The target is a DUF4911 domain-containing protein from Rhodospirillales.

Target sequence: MELVYVYPAERGRGVEAEIVGILRDRFGTVVQTGREERDAERGDRMDVLVTLEVSNDKVEAALTALRAHPLVIDAAARSFGERV

Starting nanobody, numbered sequentially rather than by an antibody scheme: EVQLLESGGGEVQPGGSLRLSCAASGFTFSFSFMSWYRQAPGKQREWVSTISTGGYTNYAESVKGRFTISRDNAKNTLYLQMSSLRAEDTAVYYCAAIDVGLVGDPSLSRDNPPYWGQGTLVTVKP

Co-folded model of the target and the binder:
């Protein structure tokens, strides 16, 4: 199952390492499969959209952790190959 | 047994400062996200600030630039430094934890953290 999350680019790529570490420590196999910069909806900053692959049975727990992170603006699960 | 004990509340004049503390026990503090919430009389509890395991922070717009969240993992303590206090900041302030190691239950979420303290009252005089 693919998960996506969004964070502000100005906060630096260290956010990605922290998130992967947290998810791996809790849920085991987690692979970052994509990364994309995009303009925020308000146009006032750049955001980073990060794509992760997690086991199907861990999807809800991983989303809960992503949505709890203070820098994560949004997080969702999506069908394989579908964009959020 | 998870315990969160807030302290540091009190009365202060507008423009003043206070530092709140939250002593944590019964869980691995360094692996959890920690938050402050507040509840003014007659209002719903509102989020104030969150700090991640590695020290990334975010704030509600109403407190940004005036409040600073921090943590000391060696002392299992969460802090909130409040400055430029206003009458609107009067509330009971609550420490909350999302234990990252326990977030395998889908009924637990950022909107409903599983662990709360009993609160400390901050009163900003009119």
């Amino acid at each position: 199952m693919e998960l996506v999350y969004v964070y502000p680019a100005e906060r630096g790529r260290g956010v990605e390492a922290e998130i992967v570490g947290i998810l791996r420590d809790r849920f085991g196999t987690v692979v970052q499969t994509g990364r994309e910069e995009r303009d925020a909806e308000r146009g006032d900053r750049m955001d980073v959209l990060v794509t992760l692959e997690v086991s199907n049975d861990k999807v809800e727990a991983a989303l809960t952790a992503l949505r709890a992170h203070p820098l994560v603006i949004d997080a969702a699960a999506r069908s394989f190959g579908e964009r959020v | 047994e998870v315990q969160l004990l807030e302290s540091g509340g009190g009365e202060v004049q507008p423009g003043g400062s206070l530092r709140l503390s939250c002593a944590a026990s019964g869980f691995t503090f360094s692996f959890s996200f920690m938050s402050w919430y507040r509840q003014a009389p007659g209002k719903q509890r509102e989020w104030v600030s969150t700090i991640s395991t590695g020290g990334y922070t975010n704030y509600a717009e109403s407190v940004k630039g005036r409040f600073t969240i921090s943590r000391d993992n060696a002392k299992n303590t969460l802090y909130l430094q409040m400055s430029s206090l206003r009458a609107e900041d009067t509330a009971v302030y609550y420490c909350a934890a999302i234990d990252v190691g326990l977030v395998g239950d889908p009924s637990l979420s950022r909107d409903n953290p599983p662990y709360w303290g009993q609160g400390t009252l901050v009163t900003v005089k009119p």

None of these binders was made or tested; all structures and binding effects are predictions.

The first variant is I51F, in the binder's CDR2, where Ile51 only grazes the target's Pro70. After I51F, the predicted affinity is much lower, and no reliable bound structure emerges. So slight a contact doesn't explain the loss, though the larger ring may disturb the nanobody's own packing. The starting design remains the running best.

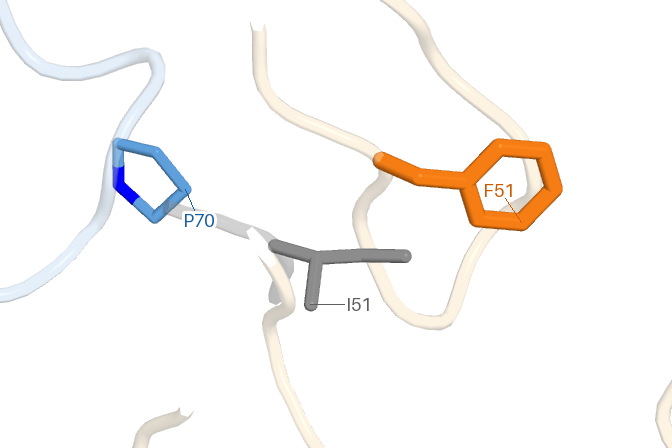
I51F beside target Pro70, with the old side chain in gray, the new one in orange and the target in blue. In every panel, a dashed line is a polar contact in that particular model; only those that persist from model to model count as bonds in the text.

Next door, S52R replaces a serine that hydrogen-bonds to target Glu18 and rests against His69 and Pro70. The model suggests this leaves affinity far lower than before, and it can't place the binder with confidence. Arginine might seem a natural partner for glutamate, but it is probably too long for this space. Ser52 stays.

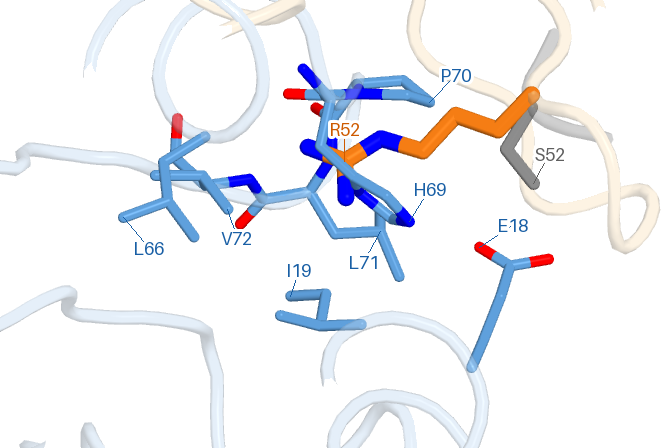
S52R laid onto the earlier design's pose, near target Glu18, His69, Pro70 and their neighbors.

L108V shortens a CDR3 leucine that just brushes target Thr64. Checked in silico, it looks like an upgrade and becomes the running best. Val108 now sits against Thr64, and the backbone of binder Gly101 gains a hydrogen bond to target Arg26. The compact, branched side chain may let the loop settle closer.

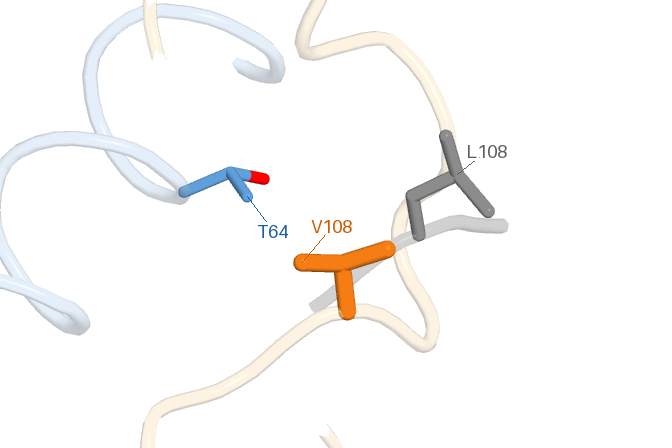
L108V next to target Thr64.

T50I comes paired with S52R in CDR2. Thr50 leans on target Pro70, while Ser52 contacts Glu18, His69 and Pro70. With both substitutions, computed affinity falls far below the running best, and there is no dependable binding pose. S52R was already damaging alone, so all we learn about Ile50 is that it doesn't rescue it.

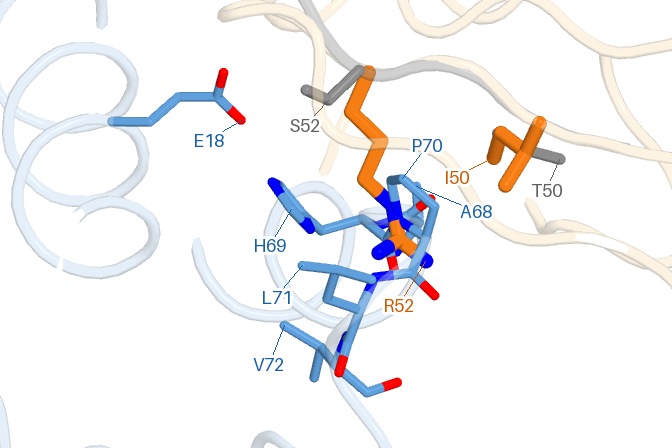
T50I and S52R overlaid on the earlier pose, around target Glu18, His69 and Pro70.

Another variant combines T57N in CDR2 with G104D in CDR3. Thr57 hydrogen-bonds to target Arg11 through its backbone, and Gly104 has no consistent contact. The model puts affinity higher than before, so both are carried forward. Asn57 keeps the backbone bond, and Asp104 forms a salt bridge with target Arg26. That charge pair is a plausible reason, but this variant doesn't separate the two substitutions.

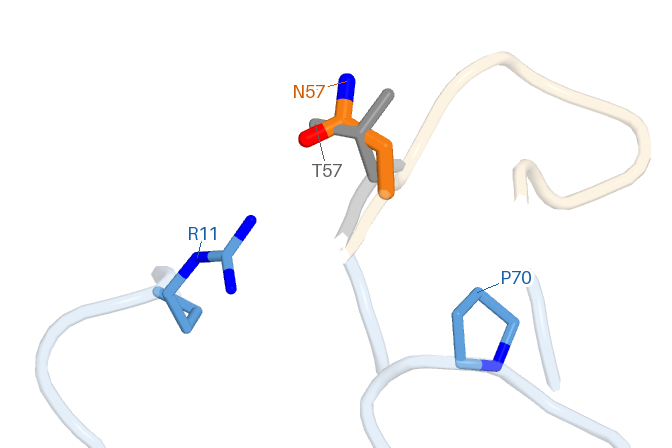
T57N with target Arg11 and Pro70.

S52G and D104S remove the hydroxyl that bonds to target Glu18 and the carboxylate that pairs with target Arg26. In silico this is a major downgrade, with no trustworthy pose, and neither is kept. Giving up a polar anchor in each of two loops is the likely cause, though the blame can't be divided between them.

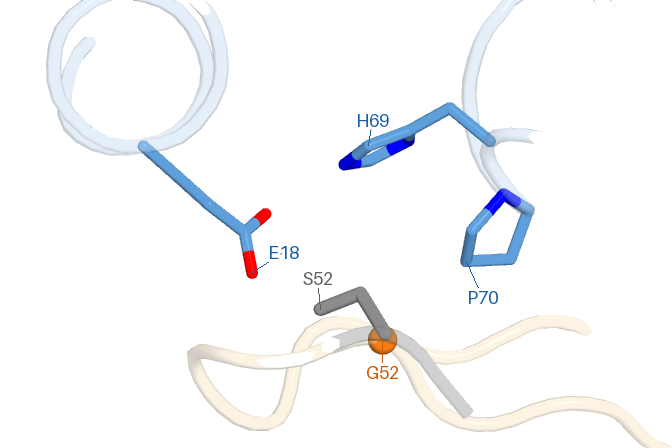
S52G facing target Glu18, His69 and Pro70.

S52F and Y56W both change CDR2. Ser52 sits by target Glu18, His69 and Pro70. Tyr56 lies against target Gly14, Val15, Glu18 and Leu71, and hydrogen-bonds to the backbone of the first two. After these substitutions, expected affinity is far lower and the binder's placement is uncertain. Phenylalanine may crowd position 52, and tryptophan lacks tyrosine's hydroxyl. Either could be responsible, and both are dropped.

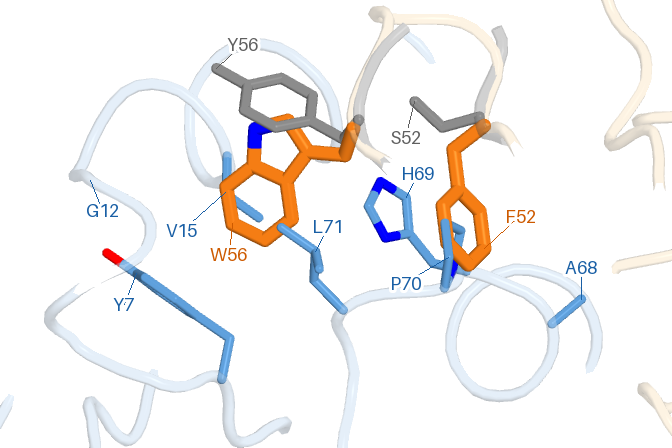
S52F and Y56W laid onto the earlier pose, among target residues including Val15, His69, Pro70 and Leu71.

G101Q adds a side chain to the CDR3 glycine whose backbone bonds to target Arg26. The model leaves affinity about where it was, so the running best stands. Gln101 keeps that bond, lies along Arg26 and hydrogen-bonds to the backbone of target Ile22 and Arg26. Binder Val103 also gains a backbone bond to Arg26. However, the binder loses the Asp104 salt bridge and Thr53's contact with Ile22, so the gains and losses may cancel.

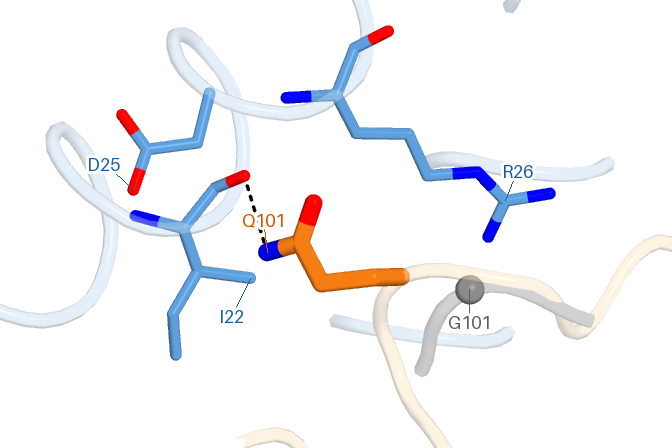
G101Q with target Ile22, Asp25 and Arg26.

G55F and G101R replace two glycines, one in CDR2 that skims target Glu18 and the one bonded to target Arg26. Computationally it looks like a wash, and neither is kept. Phe55 finds no steady partner, and Arg101 makes only the existing backbone bond. Elsewhere, binder Phe33 gains contact with Pro70, Thr53 trades Ile22 for hydrogen bonds to Glu18, and Val108 leaves Thr64. The interface seems to rearrange without net benefit.

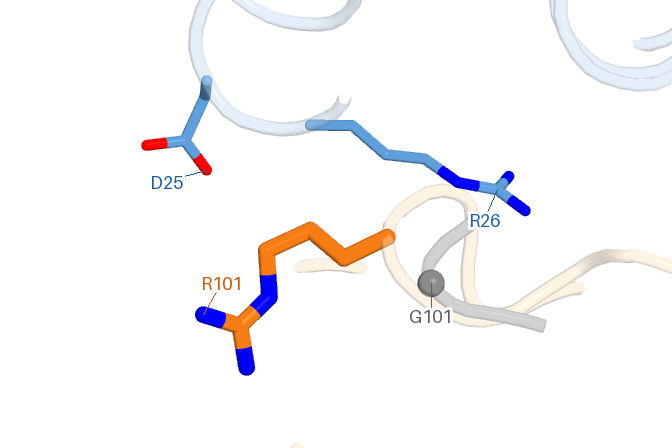
G101R near target Asp25 and Arg26.

G101N puts asparagine at that same glycine beside target Arg26. After G101N, predicted affinity is higher, making this the running best. The backbone bond persists, and binder Phe33 picks up target Pro70. Local contacts don't explain the gain. Asparagine tolerates some backbone angles typical of glycine, so it might steady this loop in a way glutamine and arginine don't.

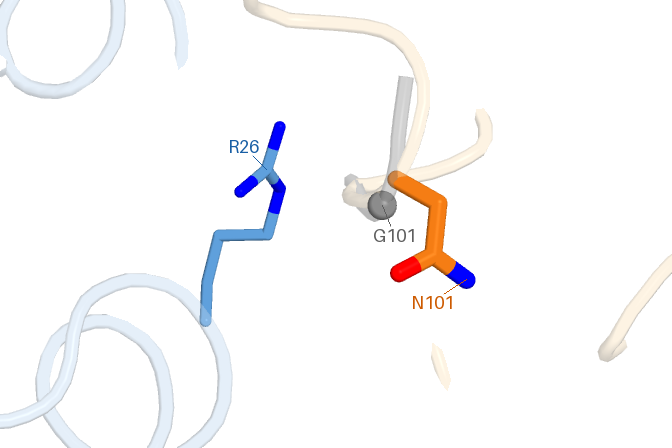
G101N alongside target Arg26.

S52H puts an imidazole in place of the serine contacting target Glu18, His69 and Pro70. The model suggests much weaker binding and gives no convincing pose, so serine stays. Histidine can donate a hydrogen bond too, which points to size or geometry as the problem.

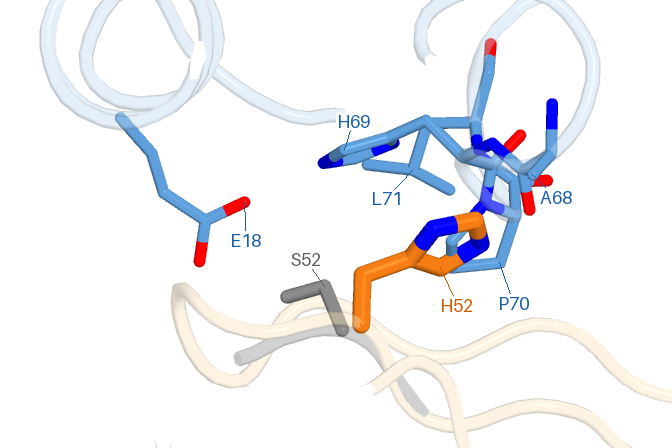
S52H superimposed on the earlier pose, with target Glu18, Ala68, His69, Pro70 and Leu71.

I51V trims one carbon from the isoleucine at the edge of target Pro70. In silico it comes out about even, and Ile51 is retained. Valine makes the same marginal contact. Set beside I51F, this suggests the position suits a branched aliphatic residue, probably for the sake of the binder's fold.

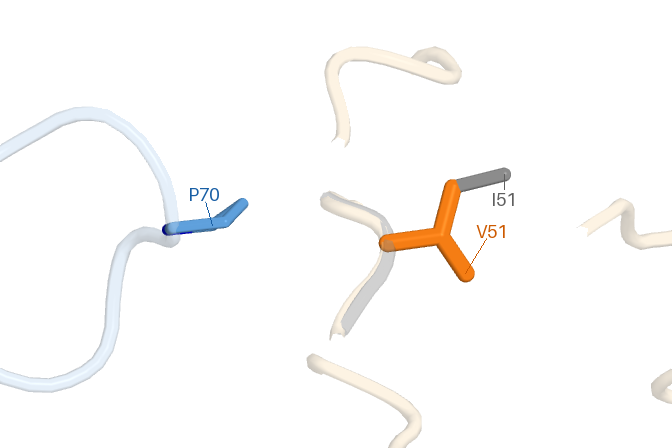
I51V beside target Pro70.

I51W and S52M together change that isoleucine near target Pro70 and the serine bonded to target Glu18. After the pair, modelled affinity drops sharply, no reliable complex is found, and both are discarded. Neither is tried alone, but the result fits the trouble seen with added bulk at each position.

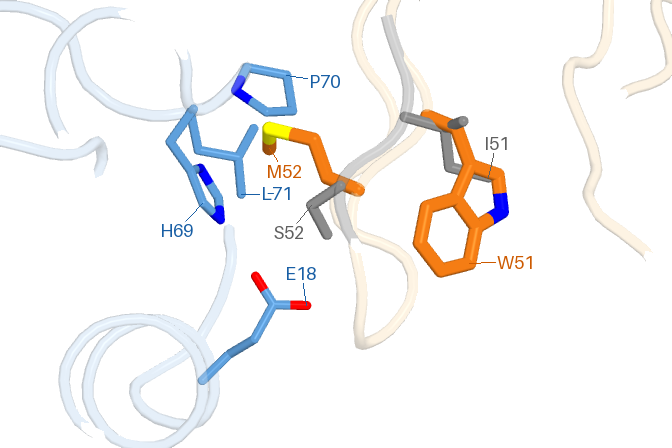
I51W and S52M laid onto the earlier pose, with target Glu18, His69, Pro70 and Leu71.

N58G removes a CDR2 side chain that rests on target Pro70 and hydrogen-bonds to its backbone. The model puts affinity far below the running best, so Asn58 stays. Gly58 hardly reaches Pro70, and binder Phe33 and Thr53 lose their contacts with Pro70 and Ile22, respectively. A new hydrogen bond from Asn57 to target Arg11 apparently can't compensate. The Asn58 amide probably helps fix CDR2 against the target's loop.

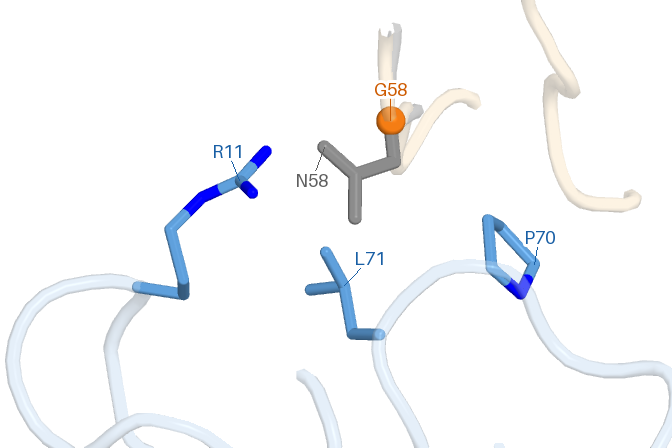
N58G with target Arg11, Pro70 and Leu71.

V103N changes a CDR3 valine that began against target Arg26 but, in the running best, nestles among target Phe27, Ala61, Thr64 and Ala65. Checked in silico, it is a large downgrade and isn't kept. Asn103 only brushes Arg26 and Thr64. Binder Phe31 in CDR1 also loses Ile22, Asp25 and Arg26, although Arg110 gains Ala68. This mostly nonpolar patch likely offers an amide too little in return for shedding its water.

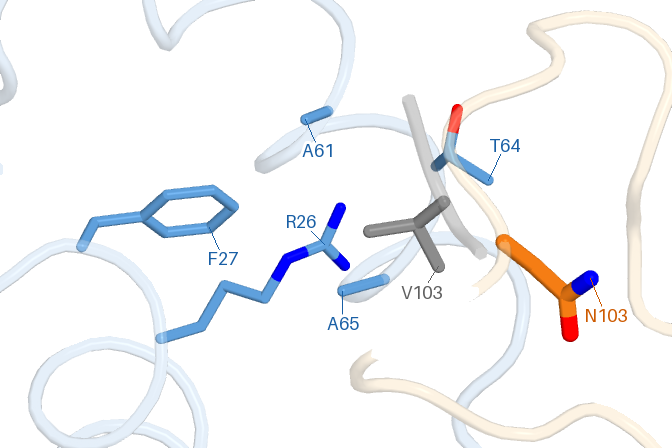
V103N among target Arg26, Phe27, Ala61, Thr64 and Ala65.

N57S and V103Y alter the residue whose backbone bonds to target Arg11 and the valine in the target's Phe27 patch. With both in place, predicted affinity is much lower and the pose is unresolved, so the running best is unchanged. Tyrosine being too large is a reasonable guess, since serine could still make a backbone bond, but the effects aren't isolated.

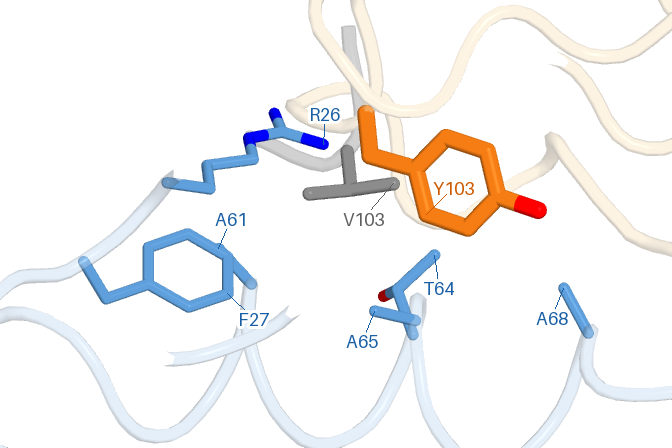
V103Y with target Arg26, Phe27, Ala61, Thr64, Ala65 and Ala68.

D104Q swaps the aspartate paired with target Arg26 for a longer, neutral amide. The model suggests this leaves affinity far lower, and Asp104 is retained. Gln104 scarcely meets Arg26, which also loses its contact with binder Phe31 and its bond to the Val100 backbone. Binder Phe33 comes off Pro70, while Arg110 gains Ala68. The salt bridge may hold Arg26 where other binder residues can use it.

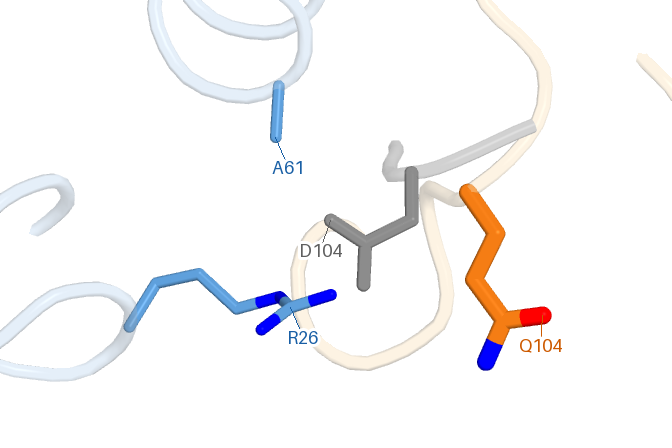
D104Q near target Arg26 and Ala61.

N57D comes with V100L. Asn57 has its backbone bond to target Arg11, and Val100 in CDR3 touches target Ile22 and Arg26, with a backbone bond to the latter. In silico the pair looks like an upgrade and becomes the running best. Asp57 adds a salt bridge to Arg11 on top of the backbone bond. Leu100 keeps Ile22 and its own backbone bond but no longer packs against Arg26, and binder Arg110 gains Ala68. The new charge pair is an attractive explanation, though leucine may contribute too.

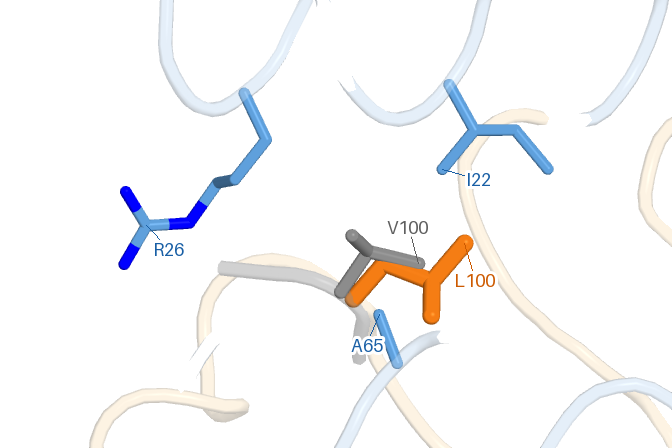
V100L with target Ile22, Arg26 and Ala65.

N101S shortens the asparagine whose backbone bonds to target Arg26. After N101S, computed affinity is about the same, so Asn101 stays. Serine preserves the bond, as does every residue tried here. Whatever asparagine contributes seems not to need its amide, and a short polar side chain may be enough.

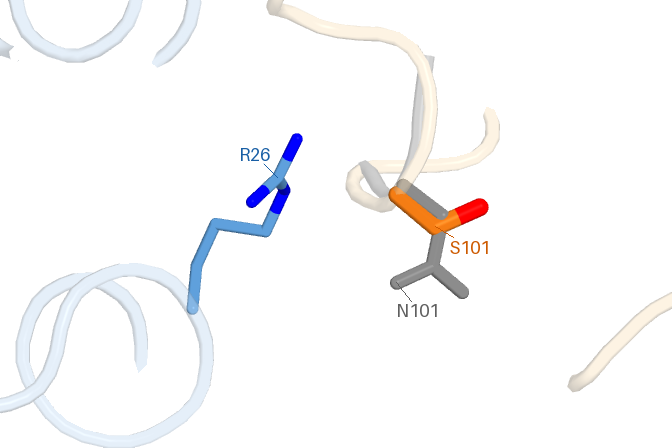
N101S beside target Arg26.

The best design overall carries T57D (by way of Asn57), V100L, G101N, G104D and L108V. It is predicted to bind far better than the start, with a confidently modelled interface.

Final sequence: EVQLLESGGGEVQPGGSLRLSCAASGFTFSFSFMSWYRQAPGKQREWVSTISTGGYDNYAESVKGRFTISRDNAKNTLYLQMSSLRAEDTAVYYCAAIDLNLVDDPSVSRDNPPYWGQGTLVTVKP

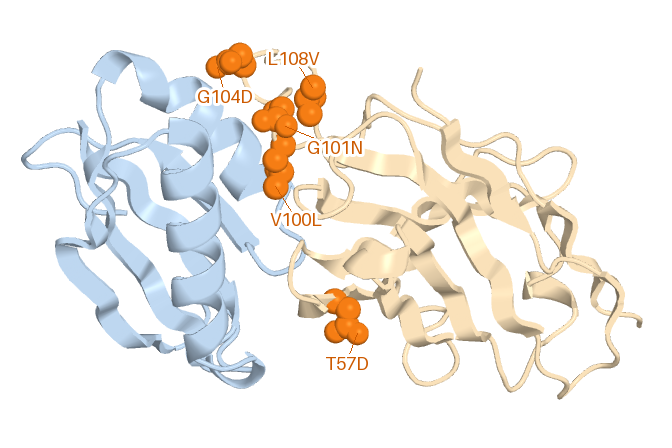
The final complex, with the target in pale blue, the binder in pale orange and side chains that differ from the start as orange spheres.

For this target, the predictions favor a closely fitted CDR2 against Glu18 and the His69 to Leu71 loop. On the binder, that means a small hydrogen-bonding serine at 52 and an asparagine at 58 to reach the Pro70 backbone. Tyr56 lies along the neighboring target helix, though it is never changed alone. Binder Phe31 and Phe33 add aromatic packing around target Ile22.

They also favor acidic residues opposite two target arginines: Asp104 at Arg26 and, less certainly, Asp57 at Arg11. In CDR3, compact nonpolar side chains fare best on the helical surface, with Val103 in the Phe27 patch and Val108 on Thr64. Positions 100 and 101 hold Arg26 through their backbones, and asparagine or serine is preferred at 101.

The predictions argue against aromatic bulk at 51, larger side chains at 52, glycine at 58, a polar or possibly an oversized residue at 103, and losing the charge at 104. Long side chains at 101 bring no predicted gain in affinity, even when they add contacts.